# Reading a minibinder's interface, change by change

The target is a protein containing the N-terminal TPP-binding domain of a thiamine pyrophosphate (TPP) enzyme.

Target sequence: MLPESSLAAGPGTEVAETLLKAFVSRGHSHFTGVPCSLLKGFFRLLEDPECPAAYIPAPREDSALGVASGLAVAGARPVVLMQNSGLGYSLNVLTSFNLIYDVHLPIVVSWRGHDGKDAVEHDVIGRELTRLLDVFGLPWTVLDNEHPEDSVEAFLKQYDAGRNTAVLIVREGI

The binder is a helical miniprotein of 76 residues.

Starting design: GEEERREREEAAREKREVFDELLRLADEIGDAEDREQVRDQADAMLEVVVALEPETARAAMEGIEKLFKLQIEARR

Modelled complex:
């Protein structure tokens, strides 16, 4: 049974738990990436010693993606976590490994600056995130925090049926 | 104990040996900027790999080695 509501963290924690359960249920048991504020609750779950998934902390987003790509080639099903600005750091790995050699994995990307109400250094990447993904042919889905089970299931179903690295965009904190 | 420490040190050495071989192969890339980029990628990935449990590290290194060899061959 889930904990009582008086013991539960805020709404983002329940969304994060839903997301983690959905990934793990489909065999995604290795998570690597760089912490960011919009994914704070998700990283707390991964850092919990009772977490059913392995968390691999990385110092940079490109390192996380590179190691995850190696794991994927070896037959594991990793997931990479980053802030949207981390995609810029990761383009070299994406274009030289994942897209050329068909090394597919899910990437969870937090969407800083999407509505122009974040710190000003996020304005450009926030505005251009989905165009960047479209340029490289990376399919993407925005997580619906109000219907997280349906939203993440749709993403994973599309990912499992597809032949590409796919991006789950987190617009609201989890 | 002493045996656990020796095993840990040997595993770390094995990880570094794989990456040293990748760095050596990267020296065969003629373009200096391409060579530096490949080396930077390898160094950054090693930092993550050294902290992995042995079986996970072995799997990651096997996959990374394959990808780097393809990348290096394409740039020779």
């Amino acid at each position: 049974m889930l904990p009582e509501s008086s013991l539960a963290a805020g709404p983002g924690t329940e969304v994060a738990e839903t997301l983690l359960k959905a990934f793990v249920s489909r065999g995604h048991s290795h998570f690597t990436g760089v912490p960011c504020s919009l994914l704070k609750g998700f990283f707390r779950l991964l850092e919990d010693p009772e977490c059913p998934a392995a968390y691999i902390p990385a110092p940079r987003e490109d390192s996380a993606l590179g190691v995850a790509s190696g794991l994927a080639v070896a037959g594991a099903r990793p997931v990479v976590l980053m802030q949207n600005s981390g995609l810029g750091y990761s383009l070299n790995v994406l274009t030289s490994f994942n897209l050329i050699y068909d090394v597919h994995l899910p990437i969870v990307v937090s969407w800083r600056g999407h509505d122009g109400k974040d710190a000003v250094e996020h304005d450009v990447i926030g505005r251009e995130l989905t165009r960047l993904l479209d340029v490289f042919g990376l399919p993407w889905t925005v997580l619906d925090n109000e219907h997280p089970e349906d939203s993440v299931e749709a993403f994973l179903k599309q990912y499992d049926a597809g032949r590409n690295t796919a991006v789950l965009i987190v617009r609201e904190g989890i | 104990g002493e045996e656990e420490r020796r095993e840990r040190e040997e595993a770390a050495r094995e990880k570094r040996e794989v990456f040293d071989e990748l760095l050596r192969l990267a020296d065969e890339i003629g373009d200096a900027e391409d060579r530096e980029q490949v080396r930077d990628q390898a160094d950054a990935m090693l930092e993550v790999v050294v902290a992995l449990e042995p079986e996970t590290a072995r799997a990651a290194m096997e996959g990374i080695e394959k990808l780097f060899k393809l990348q290096i061959e394409a740039r020779r």

The target's site centres on two helical stretches, Asp62 to Ala74 and Asn92 to Tyr101, bordered by strand residues such as His30 and Ile56. Every structure and outcome here comes from computation, not from measurement. Each step modifies the best design so far and is compared with it.

## Step 1: Ala44Gln and Leu67Trp

Do Ala44Gln and Leu67Trp make this binder stickier to the target?

Result: No, it is predicted to be less sticky, so the starting design stays.

In the binder's second helix, Ala44 makes a backbone hydrogen bond to target Ser63. In its third, Leu67 nestles among target Ser69, Val73, Phe97 and Tyr101. The variant cannot be placed reliably, perhaps because one or both larger side chains crowd the interface.

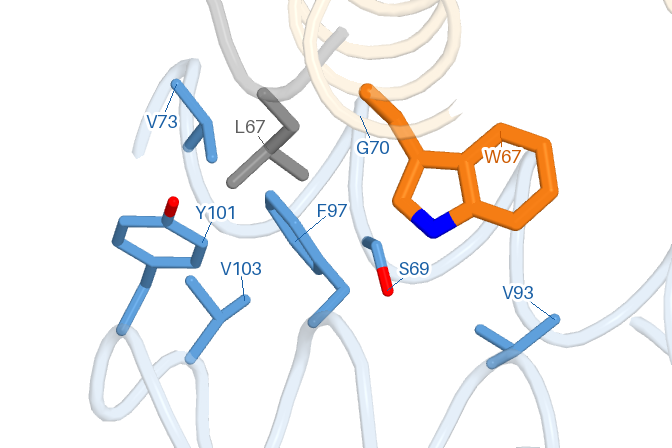
Leu67Trp is shown with the old side chain gray, the new one orange, and target residues including Val73, Phe97 and Tyr101 blue. Only one of the repeated predictions is pictured each time, with dashes for its possible hydrogen bonds; the description keeps to bonds found in a majority of the models.

## Step 2: Gln41Tyr and Ala44Trp

Should Gln41Tyr with Ala44Trp be considered a gain-of-binding variant?

Result: No, it loses much of its predicted binding and is set aside.

Binder Gln41 only grazes target Asn92, Val93, Ser96 and Phe97, while binder Ala44 sits against target Ser63. With two aromatic replacements, no convincing complex emerges. Position 44 may lack room, although neither step tests it alone.

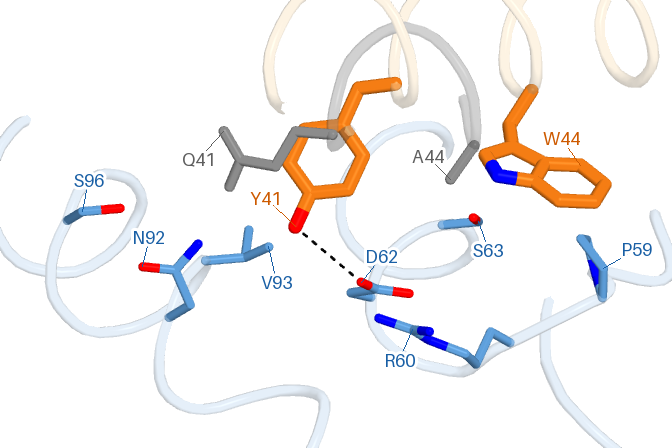
Gln41Tyr and Ala44Trp are shown with target residues including Ser63, Asn92 and Ser96.

## Step 3: Thr56Phe

How does Thr56Phe compare with the best design so far?

Result: It probably underperforms by a wide margin, and threonine stays.

Binder Thr56, early in the third helix, lightly brushes target His30 and Leu71. Phenylalanine leaves the binder's placement uncertain. Light contact need not mean that there is space for a ring.

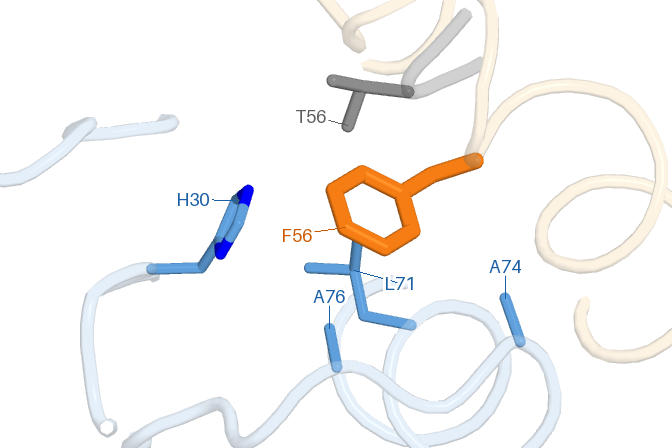
Thr56Phe is shown with target His30, Leu71, Ala74 and Ala76.

## Step 4: Ile64Leu

If you introduce Ile64Leu, does binding go down?

Result: No, predicted binding goes up sharply, and the change is carried forward.

From the third helix, binder Ile64 rests on target Val67. Leucine keeps that contact and also reaches target Gly70, while binder Gln71 gains a hydrogen bond to the backbone of target Ser96. Leucine branches farther from the backbone than isoleucine, which may help it cover the shallow surface that glycine leaves on a helix.

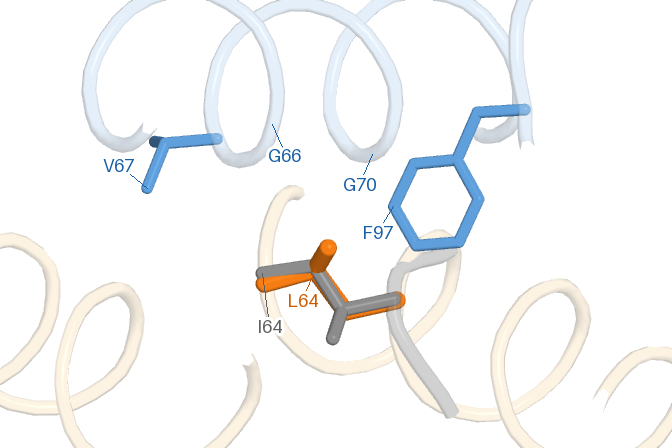
Ile64Leu is shown with target Gly66, Val67, Gly70 and Phe97.

## Step 5: Gln71Glu

True or false: Gln71Glu strengthens binding to the target?

Result: False; predicted binding is essentially unchanged, so glutamine stays.

Binder Gln71, late in the third helix, hydrogen-bonds to the backbone of target Ser96 and leans on target Phe97. Glutamate, lacking the amide's hydrogen-bond donor, only skims these residues and target Tyr101. The lost contacts apparently contribute little overall.

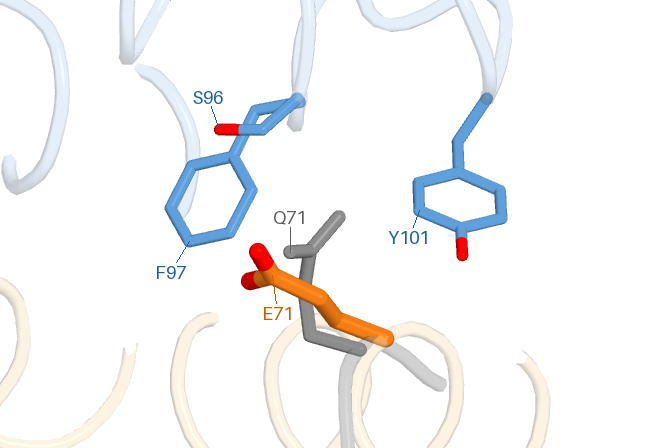
Gln71Glu is shown with target Ser96, Phe97 and Tyr101.

## Step 6: Thr56Val and Leu70Phe

Suppose you might order the Thr56Val, Leu70Phe variant. Does it bind better or worse than the best design so far?

Result: Worse; predicted binding drops steeply, and neither change is kept.

Binder Val56 presses on target His30, which threonine only brushes. Farther along the third helix, Phe70 meets target Tyr101 as leucine does. These contacts do not explain the loss.

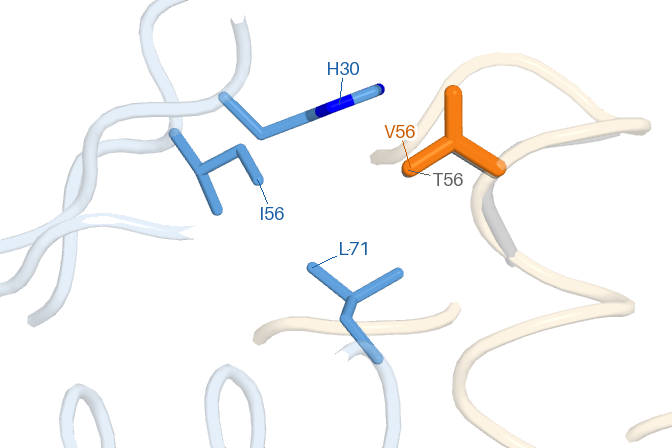
Thr56Val is shown with target His30, Ile56 and Leu71.

## Step 7: Gly63Asn and Ala74Ser

Do Gly63Asn and Ala74Ser make the binder stickier?

Result: No, it is modelled as far less sticky, and the pair is dropped.

Both lie in the binder's third helix, with Gly63 just reaching target Gly70, Val73 and Ala74, and binder Ala74 just reaching target Tyr101. The variant has no dependable placement. Glycine lets helices approach closely, so asparagine may wedge them apart, though the serine could also contribute.

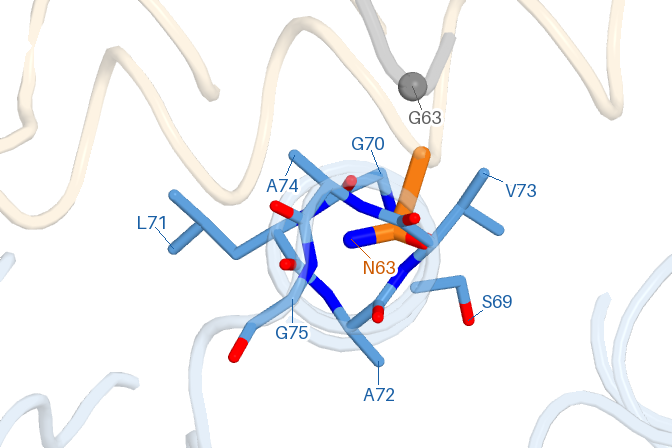
Gly63Asn, laid onto the earlier design's pose, is shown with target residues including Gly70, Val73 and Ala74.

## Step 8: Ala60Phe

Is Ala60Phe a gain-of-binding change?

Result: No, it brings a large predicted loss, so alanine stays.

Binder Ala60, in the third helix, sets its methyl group against target Leu71. With phenylalanine, the predicted complex becomes unreliable. Where a methyl already reaches the target, a ring probably cannot fit.

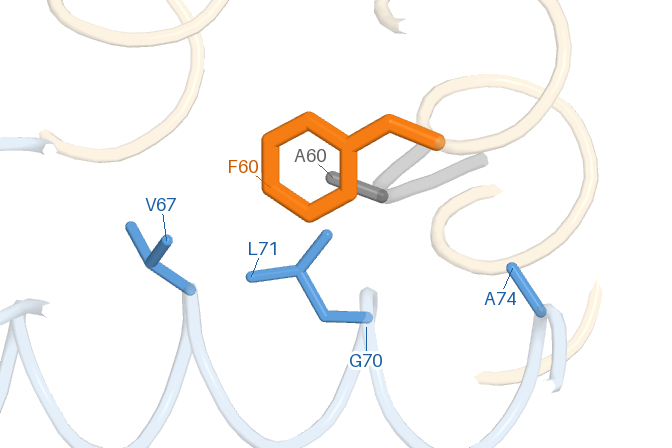
Ala60Phe is shown with target Val67, Gly70, Leu71 and Ala74.

## Step 9: Gly63Trp and Leu67Asn

How do Gly63Trp and Leu67Asn affect the binder?

Result: The variant probably falls far short of the best design so far and is discarded.

No trustworthy arrangement is found. Tryptophan adds bulk where binder Gly63 skirts the target's helix, and asparagine puts a polar amide where binder Leu67 covers target Val73 and Phe97. Either could account for the loss.

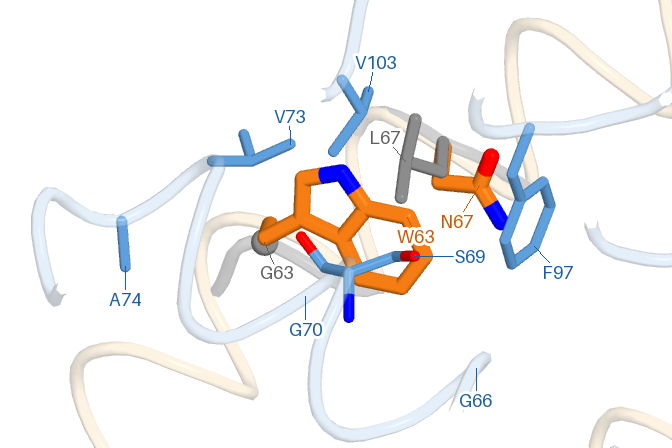
Leu67Asn and Gly63Trp, laid onto the earlier design's pose, are shown with target residues including Gly70, Val73 and Phe97.

## Step 10: Met45Val and Ala59Leu

If you introduce Met45Val and Ala59Leu, does binding go down?

Result: Yes, predicted binding drops heavily, and the pair is not kept.

In the second helix, binder Met45 spans target Gly66, Val67 and Phe97; the shorter valine misses Phe97. In the third, binder Leu59 settles on target Leu71 and Ala74, which alanine hardly reaches. Nearby, binder Thr56 and Glu62 gain contacts, but binder Leu67 loses target Tyr101 and binder Gln71 loses its bond to the target's Ser96 backbone. Loosening around the aromatic residues may outweigh the gains.

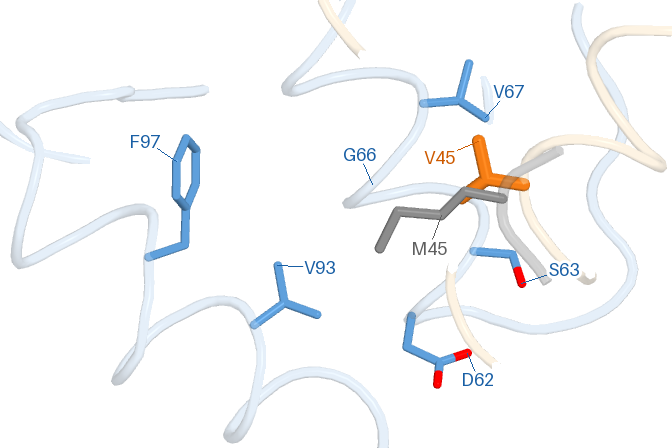
Met45Val is shown with target residues including Gly66, Val67 and Phe97.

## Step 11: Leu52Ile and Leu67Phe

True or false: Leu52Ile with Leu67Phe strengthens binding?

Result: False; computed binding gets much weaker, and both leucines stay.

Binder Leu52, in the loop between the second and third helices, lies on target Ile56, while binder Leu67 sits by target Phe97 and Tyr101. Both replacements are hydrophobic, yet the variant finds no clear seat. Shape seems to matter at one or both positions.

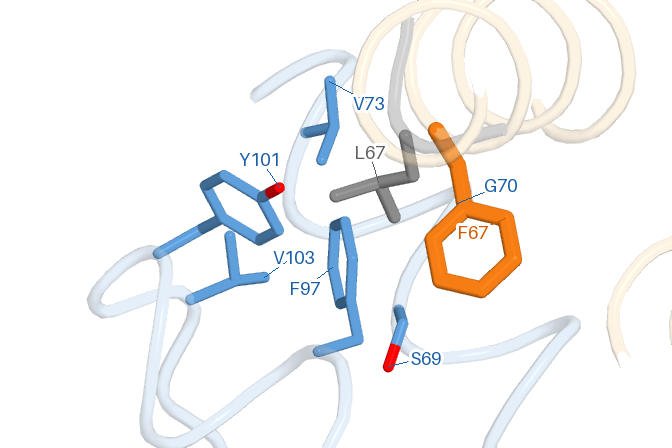
Leu67Phe is shown with target residues including Val73, Phe97 and Tyr101.

## Step 12: Ala59Met and Gly63Ala

You are weighing an order for Ala59Met with Gly63Ala. Does it bind better or worse?

Result: Much worse in the prediction, so the Ile64Leu design remains the best so far.

Binder Ala59 and Gly63 both sit lightly by target Gly70 and Ala74, and the variant's position is unresolved. Even a methyl group may be too much at binder position 63, but the methionine cannot be ruled out.

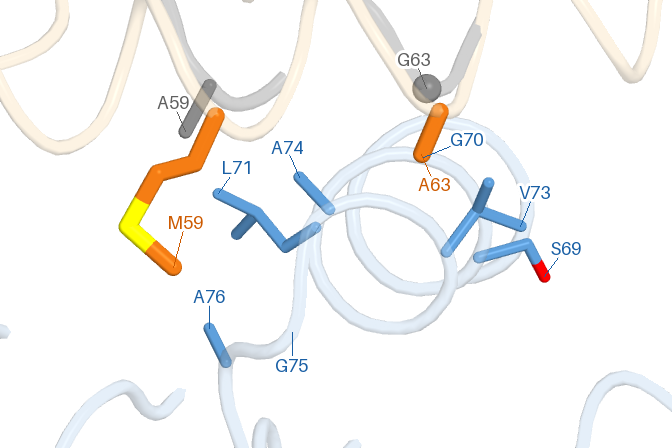
Gly63Ala and Ala59Met, laid onto the earlier design's pose, are shown with target residues including Gly70, Leu71 and Ala74.

## Step 13: Ala44Gly and Ala59Leu

Do Ala44Gly and Ala59Leu make the binder stickier?

Result: Yes, it is predicted to be stickier, and both changes are carried forward.

Binder Ala44 by now only grazes target Ser63, whereas glycine makes a backbone hydrogen bond to it, perhaps by allowing a closer approach. Binder Leu59 rests on target Ala74, and binder Gln37 gains contact with target Asn92. Leu59 also appears in step 10, which points toward Met45Val as the likelier cause of that loss.

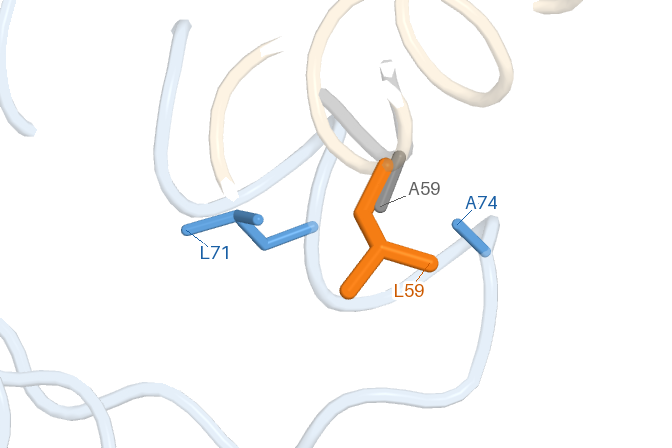
Ala59Leu is shown with target Leu71 and Ala74.

## Step 14: Gln41Met and Leu52Ala

Should Gln41Met with Leu52Ala count as a gain-of-binding variant?

Result: Yes, it gains predicted binding and becomes the best design so far.

Binder Gln41 now hydrogen-bonds to target Ser96; methionine gives that up and only brushes the area. Binder Ala52 still contacts target Ile56. Binder Met45, Val49 and Thr56 gain contacts with target Val93, Val67 and His30 respectively, while binder Leu70 and Gln71 lose hydrogen bonding. The benefit may come from the whole interface resettling.

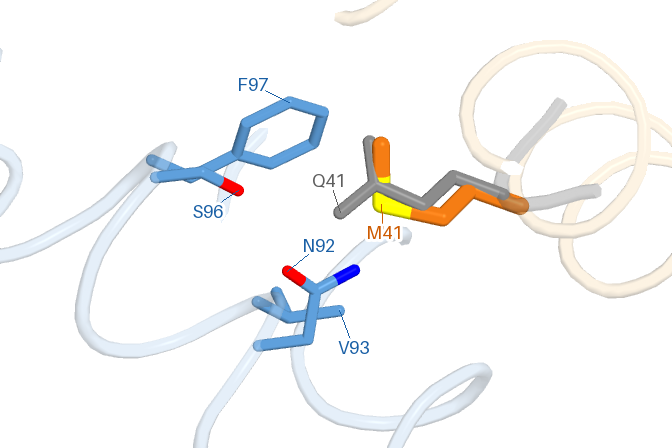
Gln41Met is shown with target Asn92, Val93, Ser96 and Phe97.

## Step 15: Leu67Gln and Leu70Asp

How does Leu67Gln with Leu70Asp compare with the best design so far?

Result: It probably underperforms severely and is set aside.

Binder Leu67 covers target Ser69, Val73 and Phe97, and binder Leu70 meets target Tyr101. The polar pair yields no credible complex. Burying an amide or a charge means stripping away water, a cost this largely nonpolar patch is unlikely to repay.

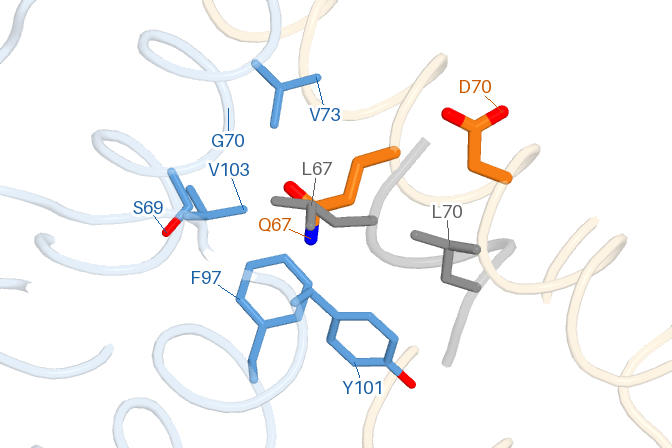
Leu67Gln and Leu70Asp are shown with target residues including Val73, Phe97 and Tyr101.

## Step 16: Glu62Ala and Gln71Met

If you introduce Glu62Ala and Gln71Met, does binding go down?

Result: No, computed binding goes up, and both changes are kept.

In the third helix, binder Glu62 touches target Ala74, whereas alanine makes no lasting contact. Binder Met71 gives up glutamine's bond to the target's Ser96 backbone and lies against target Phe97 and Tyr101, plausible partners for a flexible, sulfur-containing chain. Binder Asp34 and Gln37 gain hydrogen bonds to target Tyr101 and Ser96 respectively, while others go, including binder Gly44's to target Ser63. Neither change can be credited alone.

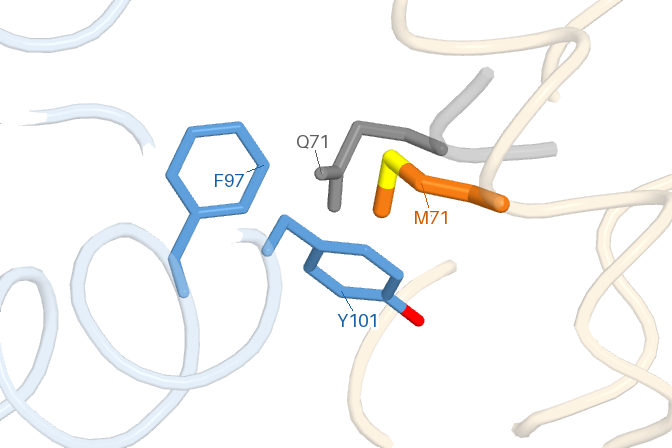
Gln71Met is shown with target Phe97 and Tyr101, with the old binder laid onto the new pose.

## Step 17: Met41Gln and Met71Gln

True or false: Met41Gln with Met71Gln strengthens binding?

Result: False; predicted binding gets weaker, so both methionines stay.

Binder Met41 now lies on target Asp62 and makes a backbone hydrogen bond to target Ser63; glutamine only skims target Asn92, Val93 and Ser96. Binder Gln71 regains hydrogen bonding to target Ser96, but both it and binder Asp34 lose target Tyr101. At least one methionine appears to help.

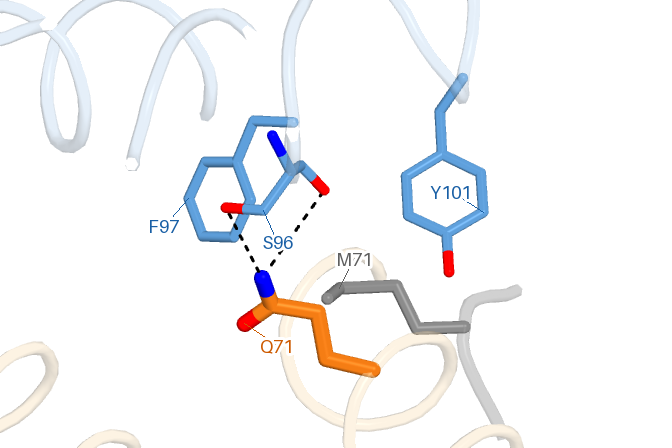
Met71Gln is shown with target Ser96, Phe97 and Tyr101.

## The best design overall

The step 16 design ranks highest, with a confident modelled interface and far better predicted binding than the start. It carries Gln41Met, Ala44Gly, Leu52Ala, Ala59Leu, Glu62Ala, Ile64Leu and Gln71Met.

Final sequence: GEEERREREEAAREKREVFDELLRLADEIGDAEDREQVRDMADGMLEVVVAAEPETARLAMAGLEKLFKLMIEARR

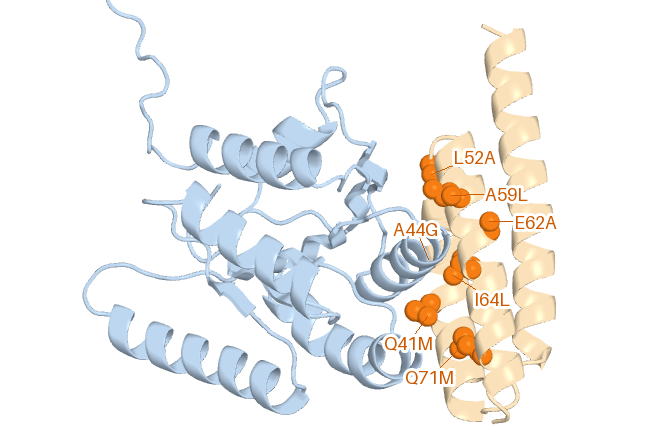
The final complex is shown with the target pale blue, the binder pale orange, and side chains that differ from the start as orange spheres.

## What this target wants from a binder

The predictions favor a nonpolar, nonaromatic face on the binder's second and third helices. Leu64, over target Gly70, is the one improvement isolated by a single change. Binder Met45 and Val48 cover target Val67, while binder Leu59 reaches target Leu71 and Ala74. Binder Leu67 and Met71 together cover target Val73, Phe97 and Tyr101.

They also favor small residues where the partners seem to approach closely: alanine at binder position 60 and, on the weaker evidence of paired changes, glycine at 44 and 63. Binder Met41 and Ala52 likewise have support only from pairs. Polar contacts line the rim, where binder Asp34 and Gln37 hydrogen-bond to target Tyr101 and Ser96, and binder Asp43 forms a salt bridge with target Arg60.

The predictions argue most directly against phenylalanine at binder positions 56 and 60. Paired changes also caution against enlarging positions 44 or 63, shortening Met45, or replacing Leu67 or Leu70 with aromatic or polar side chains.